# Designing a minibinder for a DUF4440 domain-containing protein

The target is a DUF4440 domain-containing protein from a Flavobacteriales bacterium.

Target sequence: MRTRSTNPARFAMLLLLLTGCAGGEQDFKETGAYKGVQAAMAAQEAAWDRGDVRGFMAAYAEDACFITAKERTCGREEVTRRYLRSYPDQAAMGDLRFGIGEVLAVGADHAWCTGTWTLVRRADTLSGGFSLLWRKGPDGWLVLRDHTY

Starting binder: MKTVKGIVKLPSGELVEAEVEVEEFDNSAVAHANVEDKDGRKYYAVFLLVLKDGEWKSANKIIKLR

The two are predicted to dock like this:
Amino acid sequence: MRTRSTNPARFAMLLLLLTGCAGGEQDFKETGAYKGVQAAMAAQEAAWDRGDVRGFMAAYAEDACFITAKERTCGREEVTRRYLRSYPDQAAMGDLRFGIGEVLAVGADHAWCTGTWTLVRRADTLSGGFSLLWRKGPDGWLVLRDHTY
Amino acid sequence: MKTVKGIVKLPSGELVEAEVEVEEFDNSAVAHANVEDKDGRKYYAVFLLVLKDGEWKSANKIIKLR
């Protein structure tokens, strides 16, 4: 006897509204998530500025994905290879600075971090934004999903 | 990751139907979409979604002109 499946509400239209509240400077920056993410991102800046792409990638989980408007690259080694192709020398790498905007604790083991990046090079200065999903594991805080724009 | 249809509100207030890429974790999700306004301008949108009372709600939203 074949059972018929009914999915009356499974495909409801997803309505996305911007409902952000301006957060005060609560204990936001004193959370373990904020401190762990900030420390990892500071280490990334230092590694990048000395030309150490693999050191920069130490902040990524092995199964992390790097996602832009155009493509998705998954796997820490594959993302590393993408960075090495895009930034083949110190002139291309320049000096990197992050501006952390918000860090939201998500459950006990995740954090959402938004902010800006600036890359200062001899020839130009580039900038953009990021939204990062972090997970706390035994080796510290690591990026799982990197949306860069 | 799955793709669902959604309505994205642009900075202008324009509502645009979009294909939204969603990945769930715990009672939350991360999502992104490429959208185009009525004038042909292209945007990249990224969301943090939380499940509250059986409904997905945006807890964080970034929309960038491409």

All structures and binding outcomes here are computed predictions, with no measurements behind them.

## Aspartate in place of Ser58

What does a negative charge do on the binder's fifth strand?

Prediction: Binding is weaker. Ser58 has no steady target contact, whereas aspartate rests against the target's Leu18 and hydrogen-bonds to the backbone of Thr19 and Gly20. Those bonds may not repay the cost of stripping water from a charge. The starting design remains the template, the best design so far and the base for each new variant.

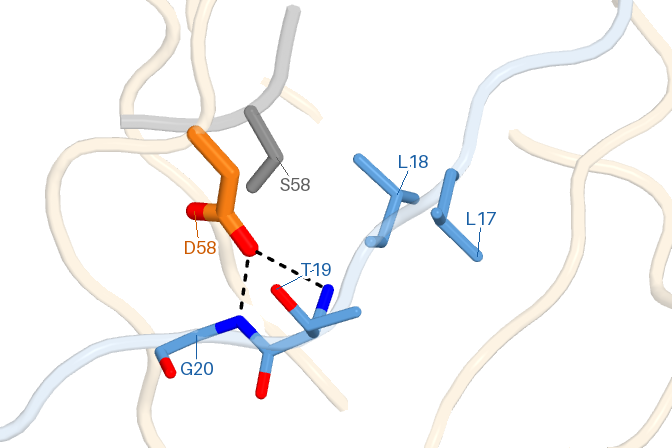
Aspartate (orange) in place of Ser58 (gray), with target residues Leu17, Leu18, Thr19 and Gly20 in blue. Throughout, dashed lines are the polar contacts of just the one model drawn; the text counts only contacts that most of the models share.

## Isoleucine in place of Val46

Does one extra carbon on the fourth strand matter?

Prediction: This variant comes out far behind and is dropped. Isoleucine keeps valine's contacts with the target's Trp112, His147 and Tyr149 and adds Ser131. However, binder Asn34 and Asn60 lose their hydrogen bonds to target Ala69 and Trp112, respectively. The added bulk may disturb a close fit.

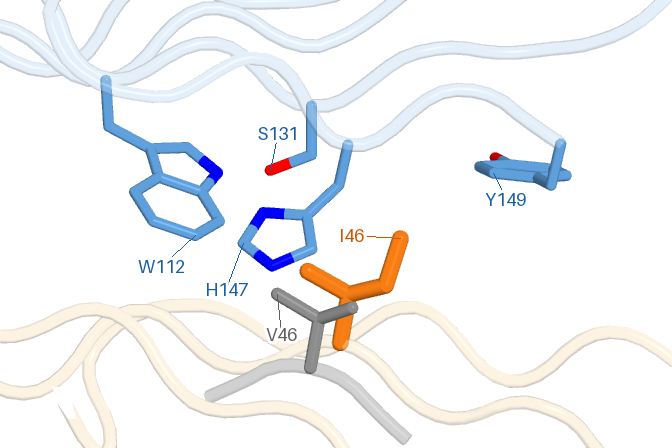
Isoleucine in place of Val46, with target Trp112, Ser131, His147 and Tyr149.

## Threonine in place of Asn34, lysine in place of Tyr44, glutamine in place of Phe47

How do these mutations on the third and fourth strands combine?

Prediction: Binding is much weaker, and the template stays. No reliable bound arrangement emerges. In the template, binder Asn34 bonds to the target's Ala69 backbone, Tyr44 lies against target Thr68, Ala69 and Tyr149, and Phe47 only grazes target Trp112. No single mutation can be blamed.

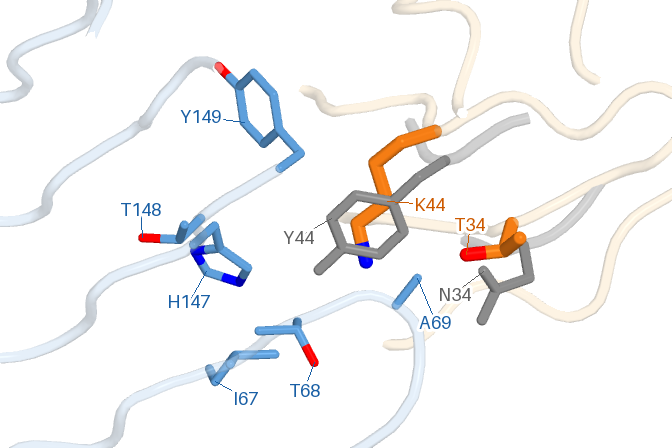
Lysine in place of Tyr44 and threonine in place of Asn34, overlaid on the earlier pose, with target Thr68, Ala69 and Tyr149.

## Phenylalanine in place of Tyr44

What happens when this fourth-strand ring loses its hydroxyl?

Prediction: Binding is stronger, and Phe44 joins the template. The ring still meets the target's Thr68, Ala69 and Tyr149, and binder Asn34 now also presses against Ala69. The site plausibly suits a ring with no polar tip to accommodate.

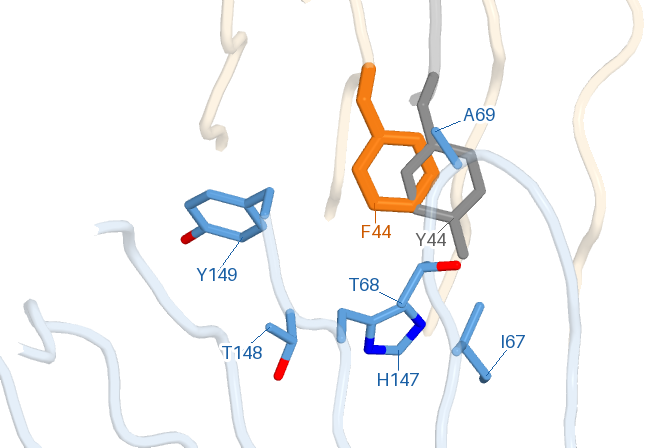
Phenylalanine in place of Tyr44, with target Thr68, Ala69 and Tyr149.

## Glutamate in place of His32

How does an acid fare on the third strand?

Prediction: It comes out far behind, so histidine stays. His32 contacts the target's Ile67 and His147, while glutamate forms a salt bridge with Arg72 and a hydrogen bond to His147. Meanwhile, binder Met1 loses Arg72 and binder Asn34 loses target Ala69. The new pairings seem to cost more than they return.

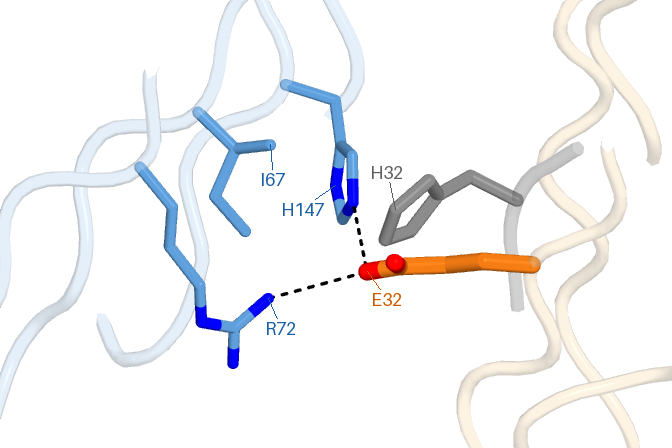
Glutamate in place of His32, with target Ile67, Arg72 and His147.

## Glutamate in place of Ile7

What if a hydrophobic residue on the first strand becomes charged?

Prediction: Binding is about the same, and the mutation is not kept. Ile7 touches the target's Leu15, Leu17 and Thr19 and pairs with the backbone of Leu16 and Leu18. Glutamate makes no lasting contact, so the contacts do not explain the tie.

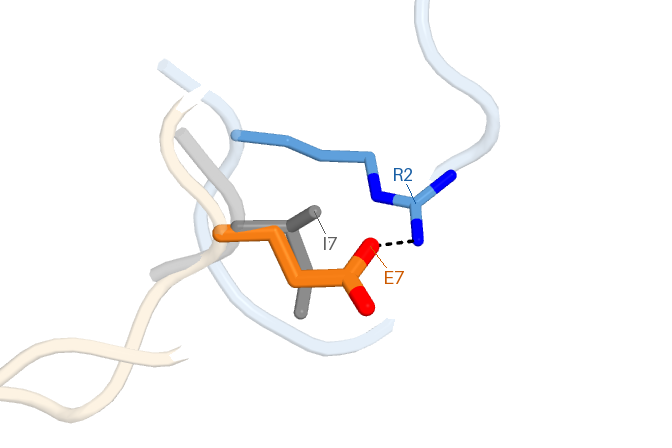
Glutamate in place of Ile7, with the old binder overlaid on the new pose and target Arg2 shown.

## Asparagine in place of His32

Does a small, neutral amide suit the third strand?

Prediction: The variant comes out ahead and becomes the template. Asparagine keeps contact with the target's His147 but gives up Ile67. Binder Glu21 gains a salt bridge to target Arg72, while binder Glu23 and Phe25 settle against target Arg145 and Val106, respectively. Given glutamate's result, a compact, uncharged residue may let its neighbours fit better.

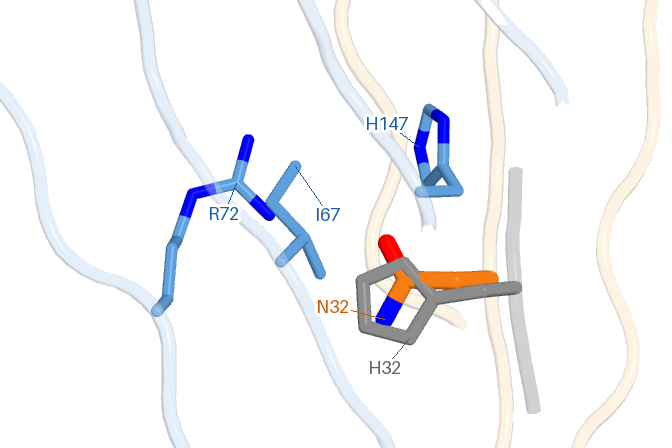
Asparagine in place of His32, with target Ile67, Arg72 and His147.

## Tyrosine in place of Phe44, lysine in place of Leu48, proline in place of Asn60

What comes of changing the fourth and fifth strands together?

Prediction: Binding is far weaker, and none is kept. The binder shifts. Tyr44 bonds to the target's Thr68 backbone but loses Tyr149, and Lys48 replaces leucine against target Trp112. Proline forfeits Asn60's hydrogen bonds to target Glu102 and Trp112 and may distort the strand. Each could contribute.

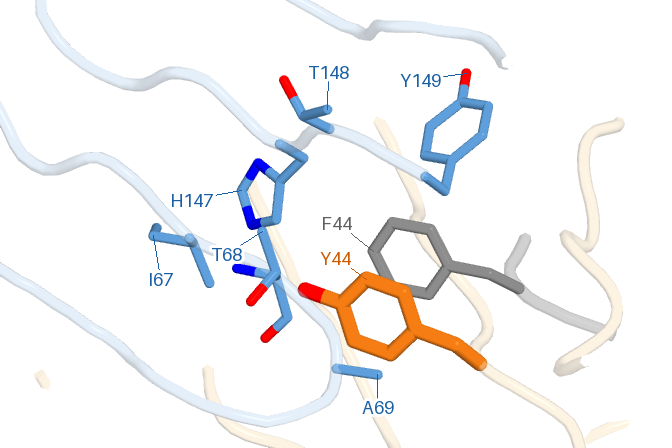
Tyrosine in place of Phe44, with target Thr68, Ala69 and Tyr149.

## Arginine in place of Lys5

Does the kind of positive charge on the first strand matter?

Prediction: The variant draws level, leaving the template unchanged. Lysine only brushes the target's Met13, Leu14 and Leu15. Arginine's backbone hydrogen-bonds to that of target Leu16, with no evident benefit.

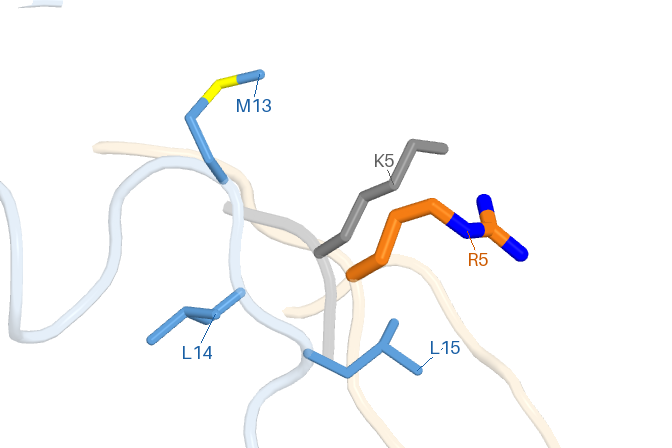
Arginine in place of Lys5, with target Met13, Leu14 and Leu15.

## Alanine in place of Phe47

What happens when this fourth-strand side chain shrinks to a methyl?

Prediction: Binding is much weaker, so Phe47 stays. Its ring rests on the target's Leu18, whereas alanine merely grazes Trp112. The binder moves, and its Ile7 loses target Leu15, Leu16 and Leu17. The ring may support this leucine-rich contact, the binder's own fold, or both.

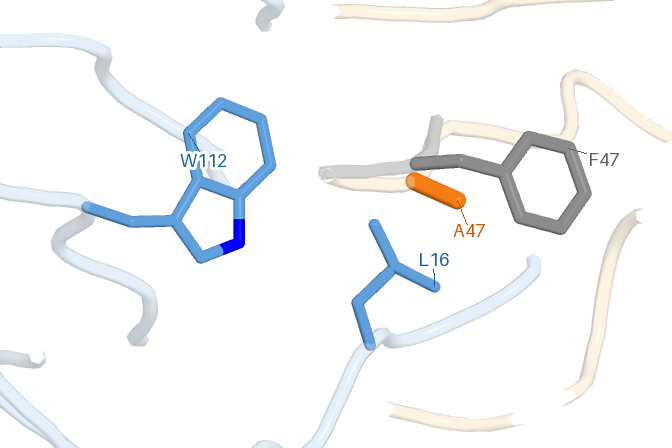
Alanine in place of Phe47, with the old binder overlaid on the new pose beside target Leu16 and Trp112.

## Arginine in place of Glu21

What does reversing a charge on the second strand do?

Prediction: Binding holds roughly steady, and the template keeps glutamate. The salt bridge to the target's Arg72 disappears, while binder Val4 and Val22 pick up target Phe11. That bridge may be dispensable, or offset by the new contacts.

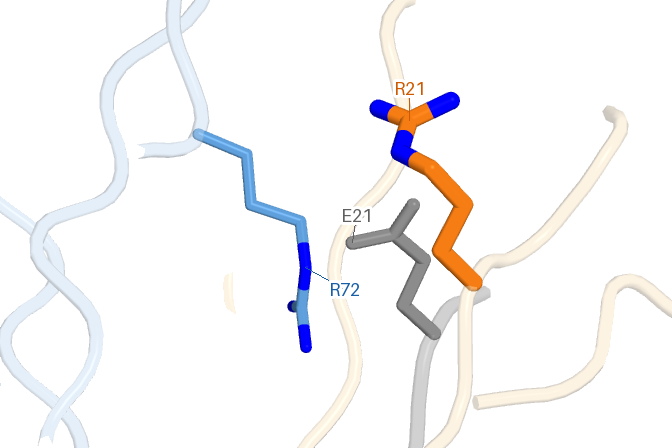
Arginine in place of Glu21, with target Arg72.

## Isoleucine in place of Phe44

How does a branched side chain compare with a ring here?

Prediction: It falls far behind and is discarded. Phe44 lies against the target's Thr68, Ala69 and Tyr149, but the variant cannot be placed reliably on the target. Since tyrosine also supports a defined pose, a flat ring probably matters more than hydrophobicity alone.

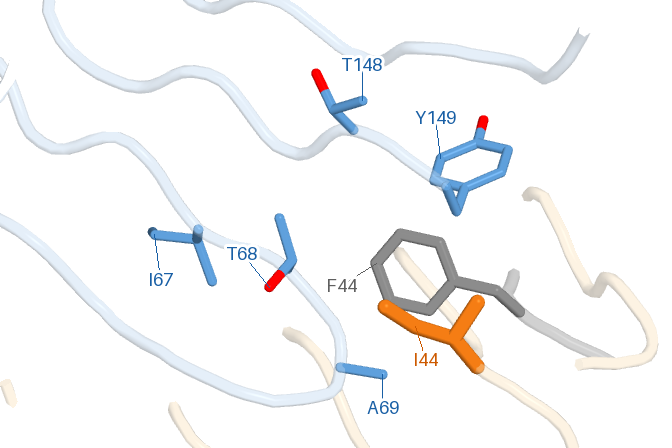
Isoleucine in place of Phe44, with target Thr68, Ala69 and Tyr149.

## Tryptophan in place of Ile7, methionine in place of Ser28, leucine in place of Ala59

What does added bulk on the first, third and fifth strands do?

Prediction: Binding is essentially unchanged, and so is the template. Met28 reaches the target's Val106, His110 and Leu133, where serine only skims Val106, but binder Phe25 loses the first two. Trp7 retains only target Leu15, and Leu59, like alanine, hardly meets the target. Gains and losses may cancel.

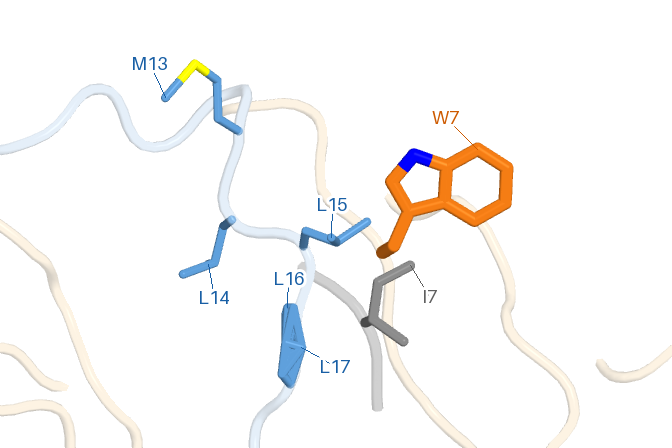
Tryptophan in place of Ile7, with target Leu15, Leu16 and Leu17.

## Tryptophan in place of Val20, isoleucine in place of Asn34, leucine in place of Val46

How do these hydrophobic replacements on the middle strands fare?

Prediction: They come out far behind and are dropped. No dependable pose remains. Binder Val20 scarcely touches the target in the template, but Asn34 bonds to target Ala69, and Val46 meets target Trp112, His147 and Tyr149. Crowding at position 46 would echo the isoleucine result there, though this variant cannot isolate it.

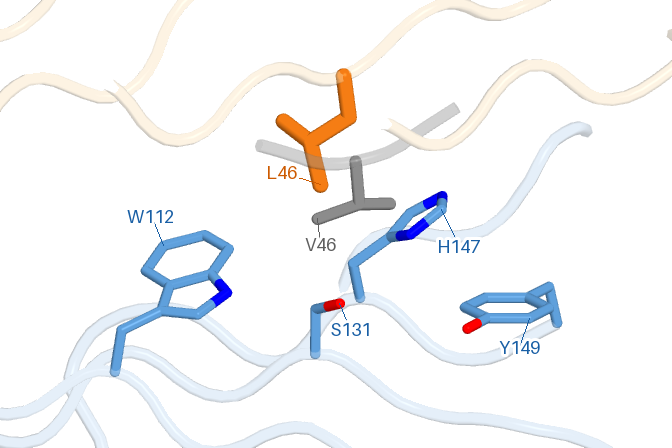
Leucine in place of Val46, with target Trp112, Ser131, His147 and Tyr149.

## Proline in place of Ala59

What does a constrained backbone do to the fifth strand?

Prediction: Binding is weaker, so alanine stays. Alanine just brushes the target's Gly23 and Gln26, while proline contacts Leu104 in a shifted pose. Binder Glu21 loses its bridge to target Arg72, and binder Ile7 leaves target Leu17. Lacking a backbone NH, proline may disrupt the strand.

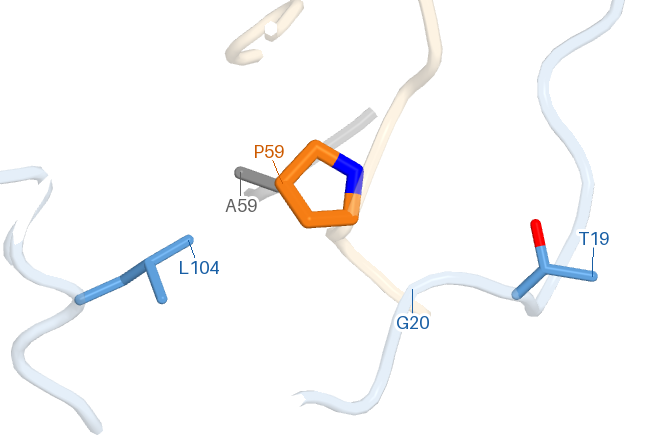
Proline in place of Ala59, with the old binder overlaid on the new pose beside target Thr19, Gly20 and Leu104.

## Glutamine in place of Phe25

What if this loop residue turns polar?

Prediction: The variant comes out behind and is set aside. Phenylalanine covers the target's Val106, His110 and Leu133, whereas glutamine meets Leu133 and Leu144. The binder shifts, and its Asn60 loses the hydrogen bond to target Trp112. An amide probably suits this largely nonpolar patch less well.

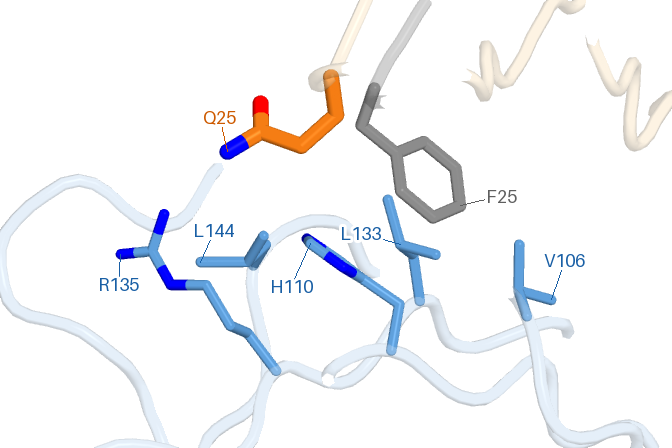
Glutamine in place of Phe25, with target Val106, His110, Leu133 and Leu144.

## Isoleucine in place of Val30

How does the third strand respond to an extra carbon?

Prediction: Binding is weaker, and valine remains. Isoleucine keeps the target's Trp112, Leu133 and His147 and adds Arg145, but binder Glu23 stops packing against that arginine. The larger side chain may crowd its neighbours.

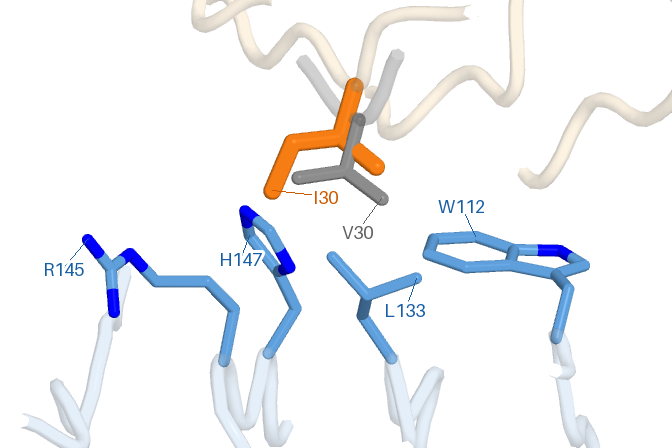
Isoleucine in place of Val30, with target Trp112, Leu133, Arg145 and His147.

## Tyrosine in place of Met1, arginine in place of Gly6, tyrosine in place of Phe44

How do two mutations near the binder's N-terminus combine with a restored hydroxyl?

Prediction: This variant trails the template, which stays. Tyr1 keeps the target's Arg72, and Tyr44 keeps target Thr68, Ala69 and Tyr149. Arg6 loses glycine's faint touch on target Leu15 and Leu16. As the pose shifts, binder Ile7 also leaves that stretch. The hydroxyl may contribute, given its earlier disadvantage.

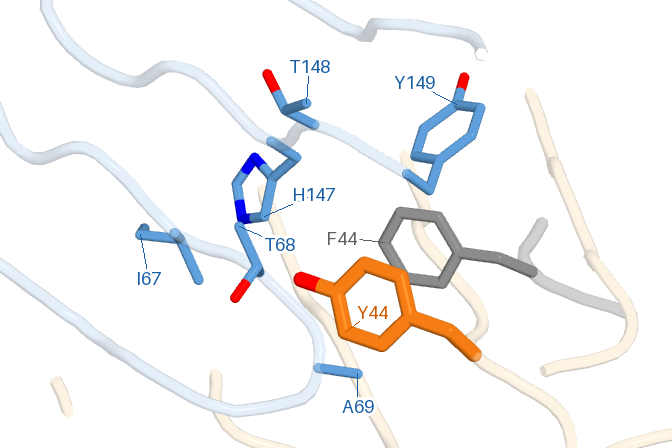
Tyrosine in place of Phe44, with target Thr68, Ala69 and Tyr149.

## Arginine in place of Lys5, aspartate in place of Glu23, phenylalanine in place of Ser28

What do two charge-preserving swaps and a new ring do across the first three strands?

Prediction: Binding is stronger, and all three enter the template. Phe28 covers the target's Val106, His110 and Leu133, a patch serine hardly reaches, while binder Phe25 trades the first two for target Leu144. Asp23 preserves the salt bridges to target Arg72 and Arg145, and Arg5 pairs with the target's Leu16 backbone. Arg5 alone is neutral, which points toward the other mutations or the combination.

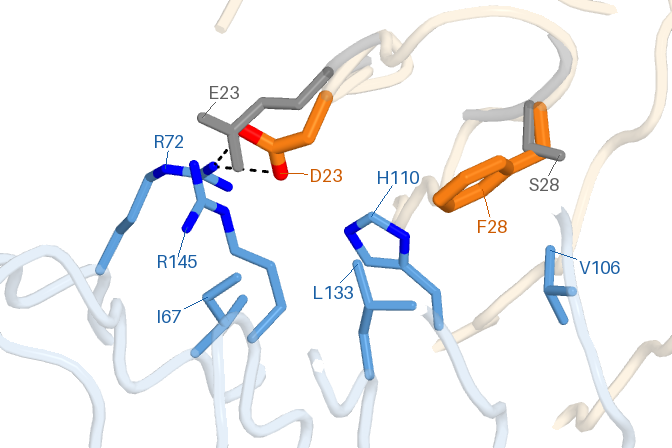
Aspartate in place of Glu23 and phenylalanine in place of Ser28, with target Arg72, Val106, His110, Leu133 and Arg145.

## The resulting design and what the predictions favor

The best design carries Arg5, Asp23, Phe28, Asn32 and Phe44. Its predicted binding is far stronger than the starting binder's, and its interface is modelled with confidence.

Final sequence: MKTVRGIVKLPSGELVEAEVEVDEFDNFAVANANVEDKDGRKYFAVFLLVLKDGEWKSANKIIKLR

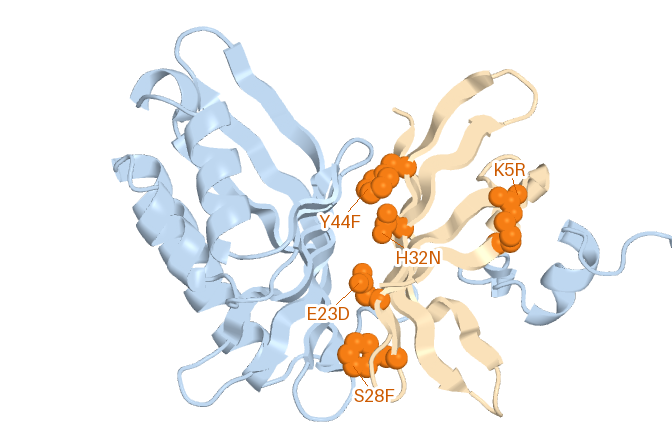
The whole final complex, with the target pale blue, the binder pale orange and the changed side chains as orange spheres.

The predictions favor a close fit over the target's Trp112, His147 and Tyr149. Binder positions 30 and 46 prefer valine to the larger isoleucine, and position 32 prefers a small, neutral asparagine to histidine or glutamate. Binder Asn34 and Asn60 supply hydrogen bonds that several weaker variants lose, though neither is mutated alone.

Around that centre, the predictions favor phenylalanine: at binder position 44 against target Thr68, Ala69 and Tyr149, at 47 against target Leu18, and at 25 beside target Leu133. The best design also has a ring at 28 and an acid at 23 facing the target's arginines, but their separate contributions are unknown. Binder positions 5, 7 and 21 tolerate the replacements tried.

The predictions argue against extra bulk at binder positions 30 and 46, acids at 32 and 58, proline in the fifth strand, and removing the rings at 25, 44 or 47. Judge a new contact together with what its neighbours lose, since several variants gain one and still bind more weakly in the prediction.